Substitutions in a minibinder against a bacterial protein-tyrosine-phosphatase

The binder covered a mixed surface on a protein-tyrosine-phosphatase from Pseudomonadota, made up of helix faces, a strand and neighbouring loops, with charged, polar and hydrophobic side chains. All structures here were computed, and each reported effect rests on a model's assessment of the interface rather than a measurement.

Target sequence: MPLASTRTPMRVLFICTKNRLRSPTAEQVFANWPGVETASAGVNRDADNPVSPELLEWAELILVMESRHRRKLAEKFRRQLGNKPIYSLNIPDDYAYMDPALVHVLQQRVPPYLSR

Starting binder, 65 residues: QLNLPAEYRDPEALAAAMRAHRREHGRGARPFLYRLIGGFDAYQRARRAYPAFFLRVNRLVYLND

Computed backbone of the complex, before any changes:
Amino acid sequence: MPLASTRTPMRVLFICTKNRLRSPTAEQVFANWPGVETASAGVNRDADNPVSPELLEWAELILVMESRHRRKLAEKFRRQLGNKPIYSLNIPDDYAYMDPALVHVLQQRVPPYLSR
Amino acid sequence: QLNLPAEYRDPEALAAAMRAHRREHGRGARPFLYRLIGGFDAYQRARRAYPAFFLRVNRLVYLND
Repeated sequence: MPLASTRTPMRVLFICTKNRLRSPTAEQVFANWPGVETASAGVNRDADNPVSPELLEWAELILVMESRHRRKLAEKFRRQLGNKPIYSLNIPDDYAYMDPALVHVLQQRVPPYLSR
Repeated sequence: QLNLPAEYRDPEALAAAMRAHRREHGRGARPFLYRLIGGFDAYQRARRAYPAFFLRVNRLVYLND
């Protein structure tokens, strides 16, 4: 099968609670990954970039930090989500922005989703 | 090209503006940045072209208390 990655990057949206620590780190770490375009958002209204219908429409793959984020998305945005793939990375809220330990965990858990 | 007003081509100035916007409006600073730079797609291109600049901005905006 021909690869679609030669022209259009896969659009990946990282989501945590407030979009201040975990999801902005993920967005940054994978910003220059070949064939991928990244963004990040938060499920709470006071997030730095709150989840919006437009952002969910843009996303082709959604990676949330915790399963509760996926559930909150499903409650609020069922129509916009449709059958988009949403997976939890199971990364707790224990890290500062760009914490090397967080970067390391992301580098282990995220790439398997980007190769397909 | 980094499509920002000249006063925001300094990471400290841009980060301060983003924090001030968050403080004043109660809304996230990232949509403010998107509008300032010319939209979400423009931001994506700029971040890829100038990764060190936006890493610095993000550290100043998101480095925790």

Each design was compared with the reference, meaning the best design up to that point, initially the starting binder.

In silico, R47→Y in the binder's third helix did not appreciably alter affinity. The arginine had formed a salt bridge with target E27 and hydrogen bonds with target T38, whereas tyrosine kept only the contact with target A31. The contacts did not explain why that loss cost so little. The reference stayed unchanged.

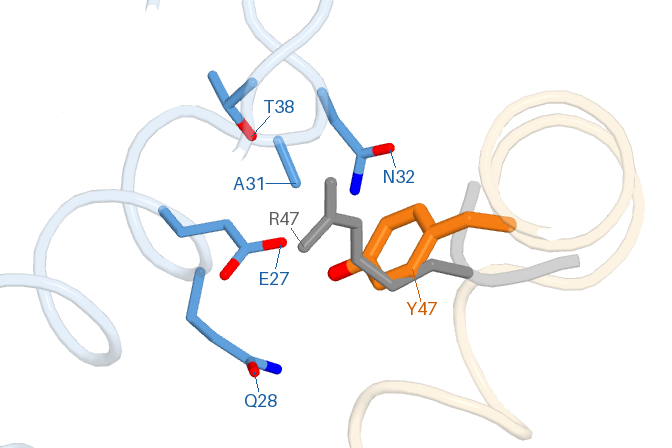
R47→Y beside target E27, A31 and T38, with the old side chain in gray, the new one in orange and target residues in blue. Only one of the repeated predictions is pictured each time, with dashes for its possible hydrogen bonds; the text follows the consensus of the predictions, so the two can differ.

For predicted binding, R30→T in the second helix with Q44→R in the third was detrimental. Threonine gave up a salt bridge to target E27 and hydrogen-bonded to target D48. The new arginine paired with target E37 and reached target W58, but lacked glutamine's bond to the target T38 backbone. Neither substitution could be blamed alone, and both were dropped.

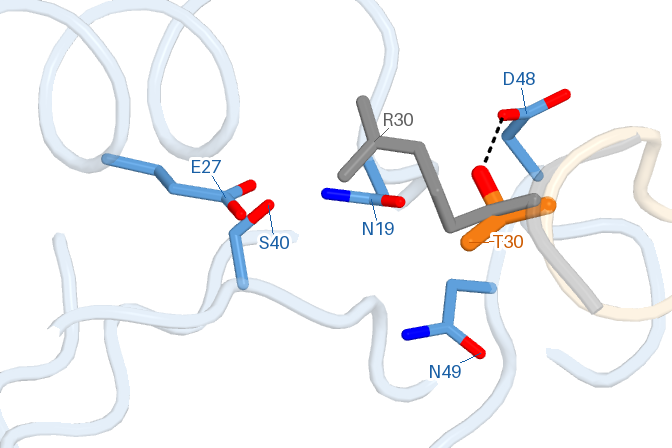
R30→T with target E27, D48 and N49.

Y62→W in the fourth helix was expected to weaken binding. Tyrosine had rested against target R20, P24, D48 and Y97, with a hydrogen bond to D48. Tryptophan lost that bond and the P24 contact, suggesting that its larger ring fitted this site poorly. Tyrosine stayed.

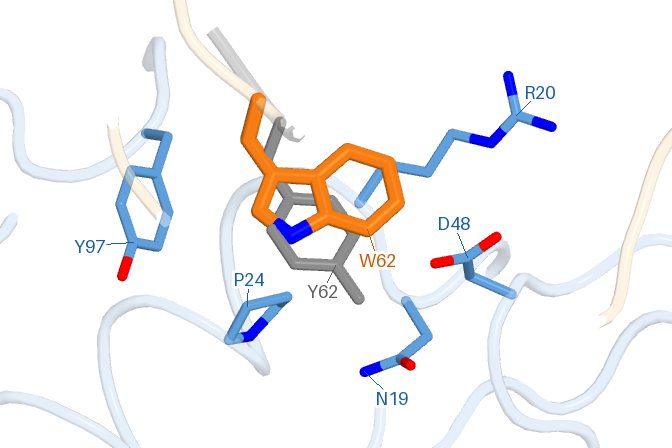
Y62→W among target R20, P24, D48 and Y97.

The affinity prediction for A29→Y, early in the second helix, was a decline from the reference. Alanine's backbone hydrogen bond to target D48 gave way to simple packing, while binder P31 lost touch with target N49 and binder N58 lost its bond to target Q28. The bulky ring may have kept the backbone from settling against the target loop, and it was not retained.

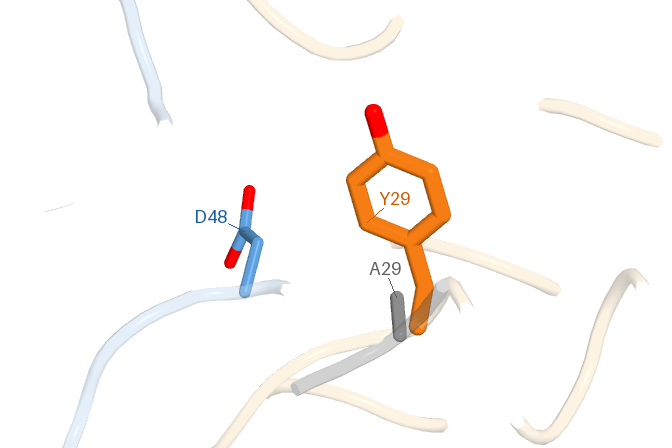
A29→Y next to target D48.

Q44→V was worth noting because it did not move predicted binding. Valine still lay against target E37, but its side chain could not hydrogen-bond to the target T38 backbone. Binder Y43 gained a bond to target E27, so glutamine's bond was perhaps dispensable or compensated. The reference kept Q44.

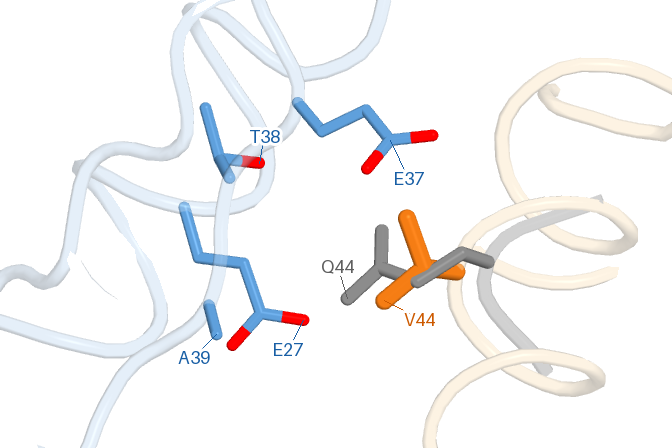
Q44→V beside target E37, T38 and A39.

In the model, V61→W in the fourth helix lowered affinity. Valine had made no lasting contact with the target. Tryptophan reached target D48, but the hydrogen bonds from binder Y62 to that aspartate and from binder N58 to target Q28 disappeared. The added bulk probably disturbed its neighbours, and valine remained.

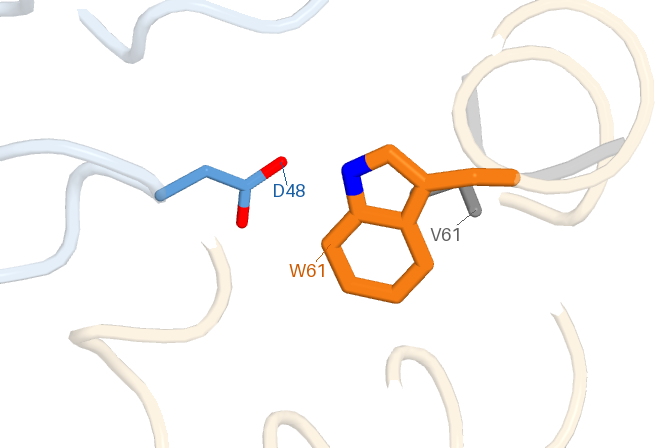
V61→W near target D48.

As far as computed binding went, F40→Y in the third helix was detrimental. Phenylalanine had sat on a hydrophobic patch formed by target A39, L55 and W58. With tyrosine the binder adopted a different pose, in which the new residue bonded to the backbone of target R20 and touched target Y97. Burying a hydroxyl without a partner is costly, which could explain the move. F40 was retained.

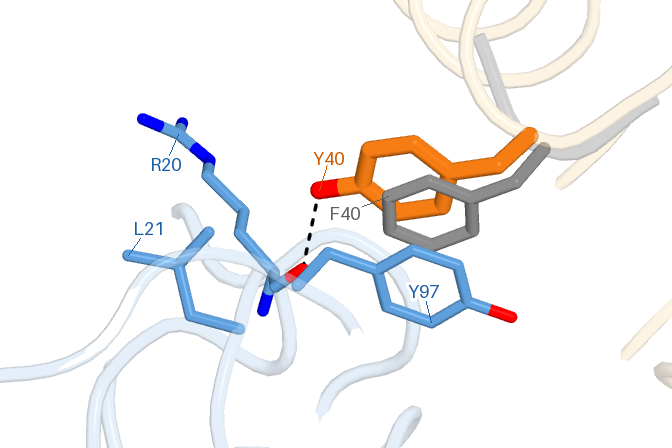
F40→Y with target R20, L21 and Y97, the old binder laid onto the new pose.

R47→K was expected to improve binding. Lysine preserved the salt bridge to target E27 and the bond to the target T38 backbone while shedding arginine's other contacts, and binder Q44 gained a hydrogen bond to target E37. Since tyrosine had matched arginine here, charge alone was an unlikely explanation; the smaller charged group may simply have fitted better. This design became the reference.

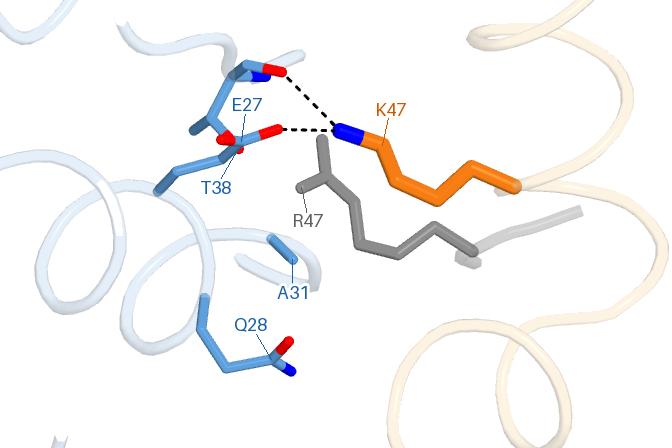
R47→K beside target E27, A31 and T38.

For the loop substitutions R27→S and D65→Q, the affinity prediction was an improvement over the reference. Serine touched target D46 as arginine had, while binder G28 gained a backbone bond to target A47. At the C terminus, aspartate had made no stable contact, but glutamine lay against target R20 and hydrogen-bonded to its backbone. Either site could have supplied the gain, and both substitutions were carried forward with K47.

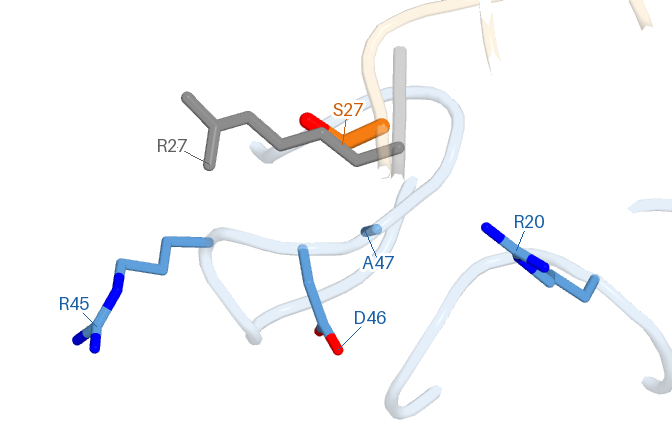
R27→S with target R20, R45, D46 and A47.

R22→K in the first helix with A29→N was of interest because it impaired modelled binding. Lysine kept the salt bridge to target D48 but no longer packed against target R20, and binder Q65 also lost its hold on R20. Asparagine added hydrogen bonding and packing with target D48, which apparently did not compensate. The pair was set aside.

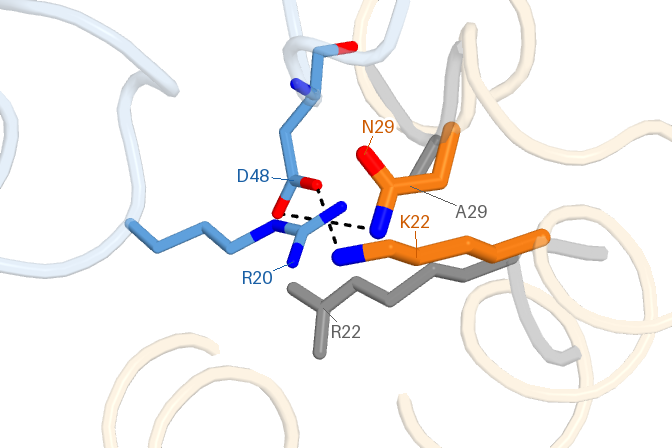
R22→K and A29→N with target R20 and D48.

In silico, N58→Y in the fourth helix left affinity about level. In this reference the asparagine only grazed target Q28 and Y97. Tyrosine made fuller contact with Y97, but binder Y34 let go of target N49 and binder Q65 lost its packing against target R20. Gains and losses may have cancelled, and N58 stayed.

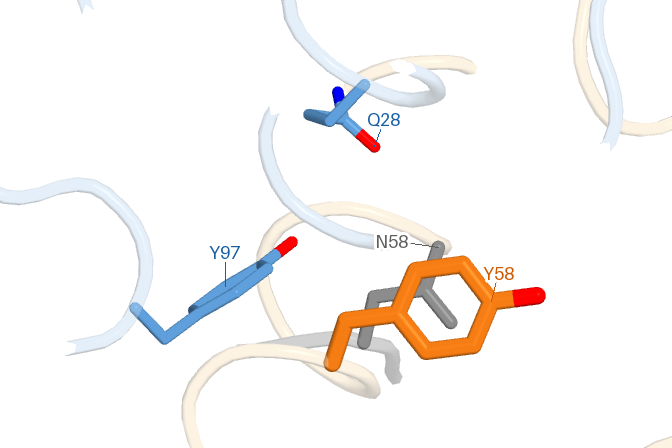
N58→Y near target Q28 and Y97.

For predicted binding, R22→Y was neutral. Arginine had paired with target D48 while sitting close to the like charge of target R20. Tyrosine touched both and hydrogen-bonded to the target D46 backbone. Those contacts and the relief of repulsion plausibly offset the lost salt bridge. The reference kept R22.

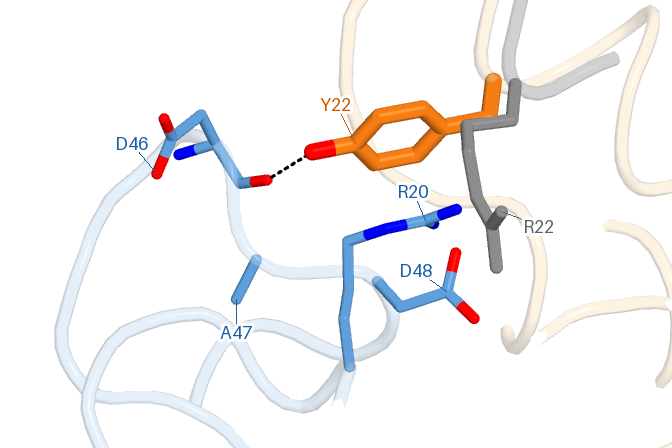
R22→Y among target R20, D46 and D48.

L55→E in the binder's fourth helix was expected to strengthen binding. Both side chains leaned on target Q28, so the local contacts did not explain the gain, although glutamate may suit that polar neighbour better. Farther away, backbone bonding rearranged: binder G28, A29 and R30 gained bonds to target D48, while contacts with target D46 and A47 were lost. E55 joined the reference.

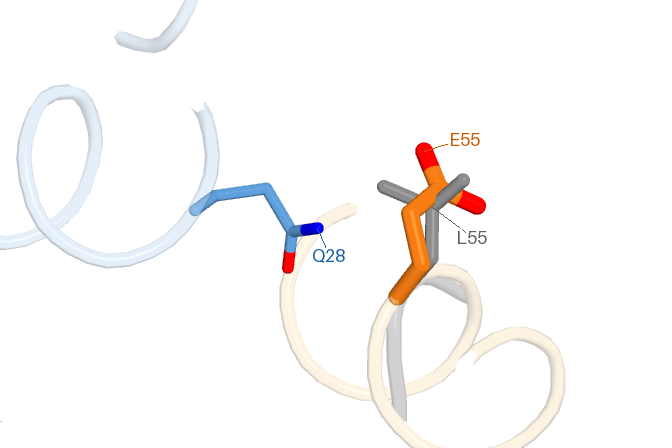
L55→E next to target Q28.

The computed affinity for P31→N, in the second helix, fell below that of the reference. Proline had rested against target N49, whereas asparagine made a backbone bond with target D48, and the neighbouring backbone bonds shifted. Proline's rigid ring may have held this stretch in a favourable shape, and it was kept.

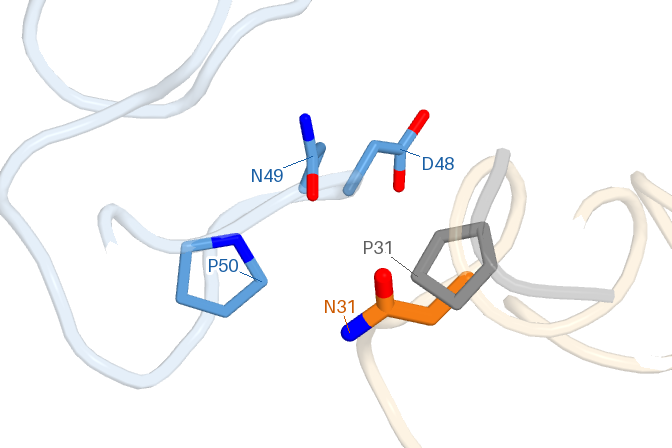
P31→N with target D48, N49 and P50.

R22→N with S27→T merited a note because it impaired predicted binding. Asparagine reduced the salt bridge with target D48 to a hydrogen bond. Serine had by now only skimmed the target, while threonine touched target D46 and bonded to the backbone of target R45 and A47. Binder G26 lost its bond to target R20, and the backbone bonds around target D48 were rearranged. That rearrangement may have been the cost, but neither substitution was tested alone, and neither was kept.

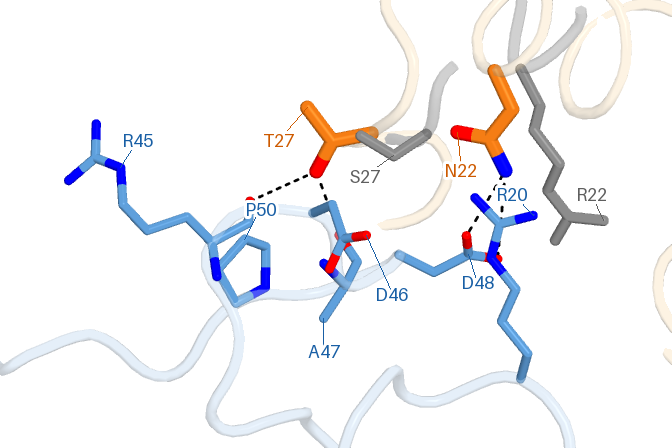
S27→T and R22→N with target R20, R45, D46, A47 and D48.

In the model, R22→M with Y62→I lowered affinity sharply. Methionine touched target D48 without a salt bridge. Isoleucine stayed against target P24 and Y97 but lost tyrosine's contact with target R20 and its bond to D48. Binder G26 also released target R20. Loosening the hold on R20 and D48 from several sides at once could account for the large drop. Both substitutions were discarded.

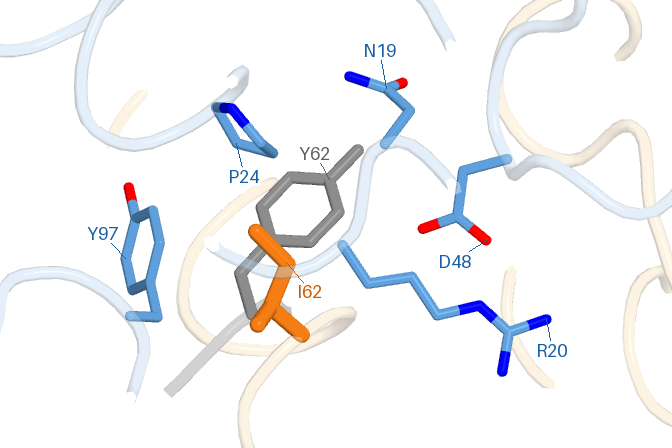
Y62→I among target R20, P24, D48 and Y97.

As far as modelled binding went, E55→T was neutral. Threonine maintained the contact with target Q28 and added a hydrogen bond to it, while binder R48 traded a bond to the target V36 backbone for a salt bridge with target E37. This suggested that polarity mattered more than negative charge at binder position 55. Glutamate remained in the reference.

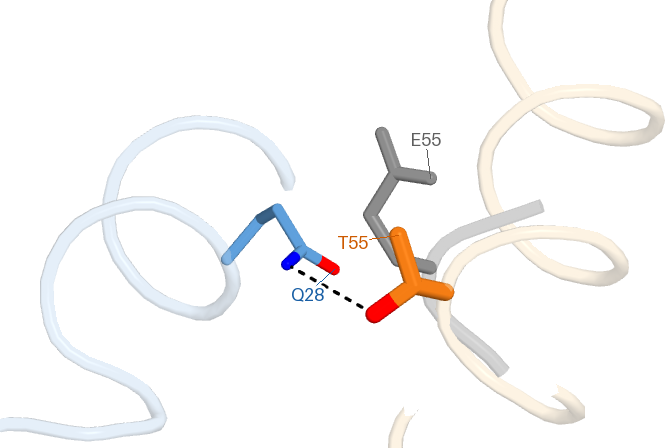
E55→T next to target Q28.

R59→L with Y62→L, both in the fourth helix, was expected to leave binding much as it was. Binder L59 settled against target Y97, which arginine had only brushed. Binder L62 lost the hydrogen bond to target D48 but, unlike tryptophan or isoleucine, kept contact with all of target R20, P24 and Y97. That fit may have mattered more than the hydroxyl, although L59 could have masked a loss. The pair was not adopted.

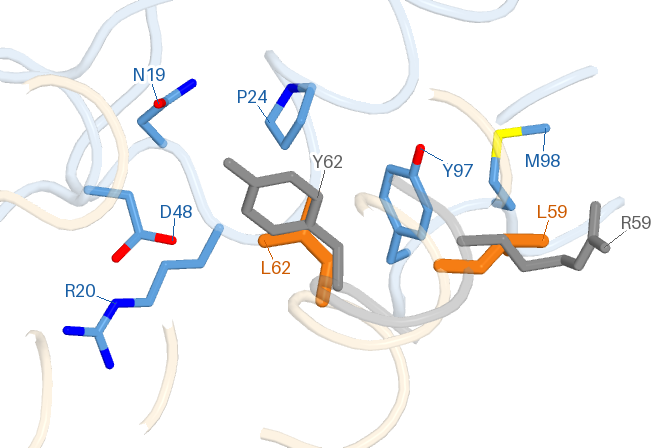
Y62→L and R59→L with target R20, P24, D48 and Y97.

The affinity prediction for R22→Y with A29→N was a decline from the reference. Tyrosine again exchanged the salt bridge to target D48 for packing and a bond to the target D46 backbone. Asparagine added contacts with D48, but nearby backbone bonds shifted and binder G26 lost its bond to target R20. Because R22→Y alone had been neutral, albeit on an earlier reference, A29→N was the likelier cause. Neither was carried forward.

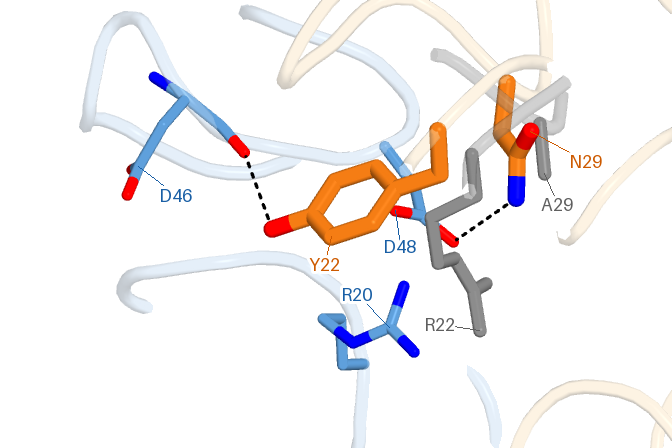
R22→Y and A29→N with target R20, D46 and D48.

The best design overall carried R27→S, R47→K, L55→E and D65→Q. Its predicted binding was far better than that of the starting binder, and its interface was modelled with confidence.

Final sequence: QLNLPAEYRDPEALAAAMRAHRREHGSGARPFLYRLIGGFDAYQRAKRAYPAFFERVNRLVYLNQ

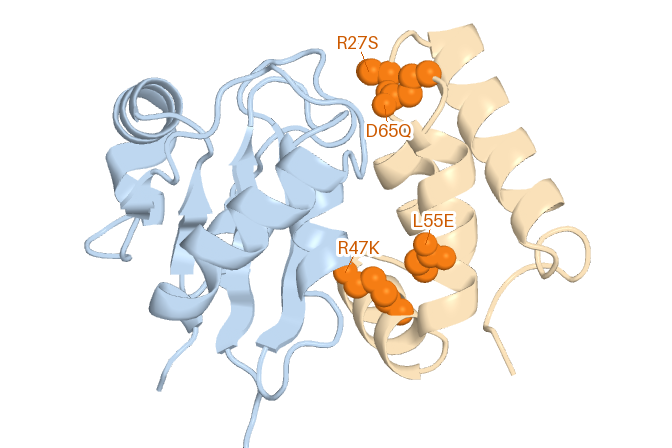
The whole final complex, with the target in pale blue, the binder in pale orange and the side chains that differ from the start as orange spheres.

Taken together, the predictions favoured a binder with two well-fitted hydrophobic contacts surrounded by polar ones. Binder position 40 preferred phenylalanine to tyrosine against target A39, L55 and W58. Binder position 62 did best with a side chain spanning target R20, P24 and Y97, either tyrosine or, alongside L59, leucine. Lysine was the best residue tried at binder position 47, facing target E27 and T38, and a polar glutamate or threonine suited binder position 55 beside target Q28. Binder S27 and Q65 were favoured as a pair, while binder positions 44 and 58 tolerated valine and tyrosine respectively.

Around target D48 and N49, the predictions favoured a close approach by the binder backbone from G28 to P31, with a small alanine at 29, proline at 31 and R30 reaching to target E27. Binder position 22 accepted arginine or tyrosine, both of which lay against target R20 and D48. The changes to avoid were extra bulk at binder positions 29, 61 and 62, a hydroxyl on the ring at 40, and paired substitutions that loosened the hold on target R20 and D48 together.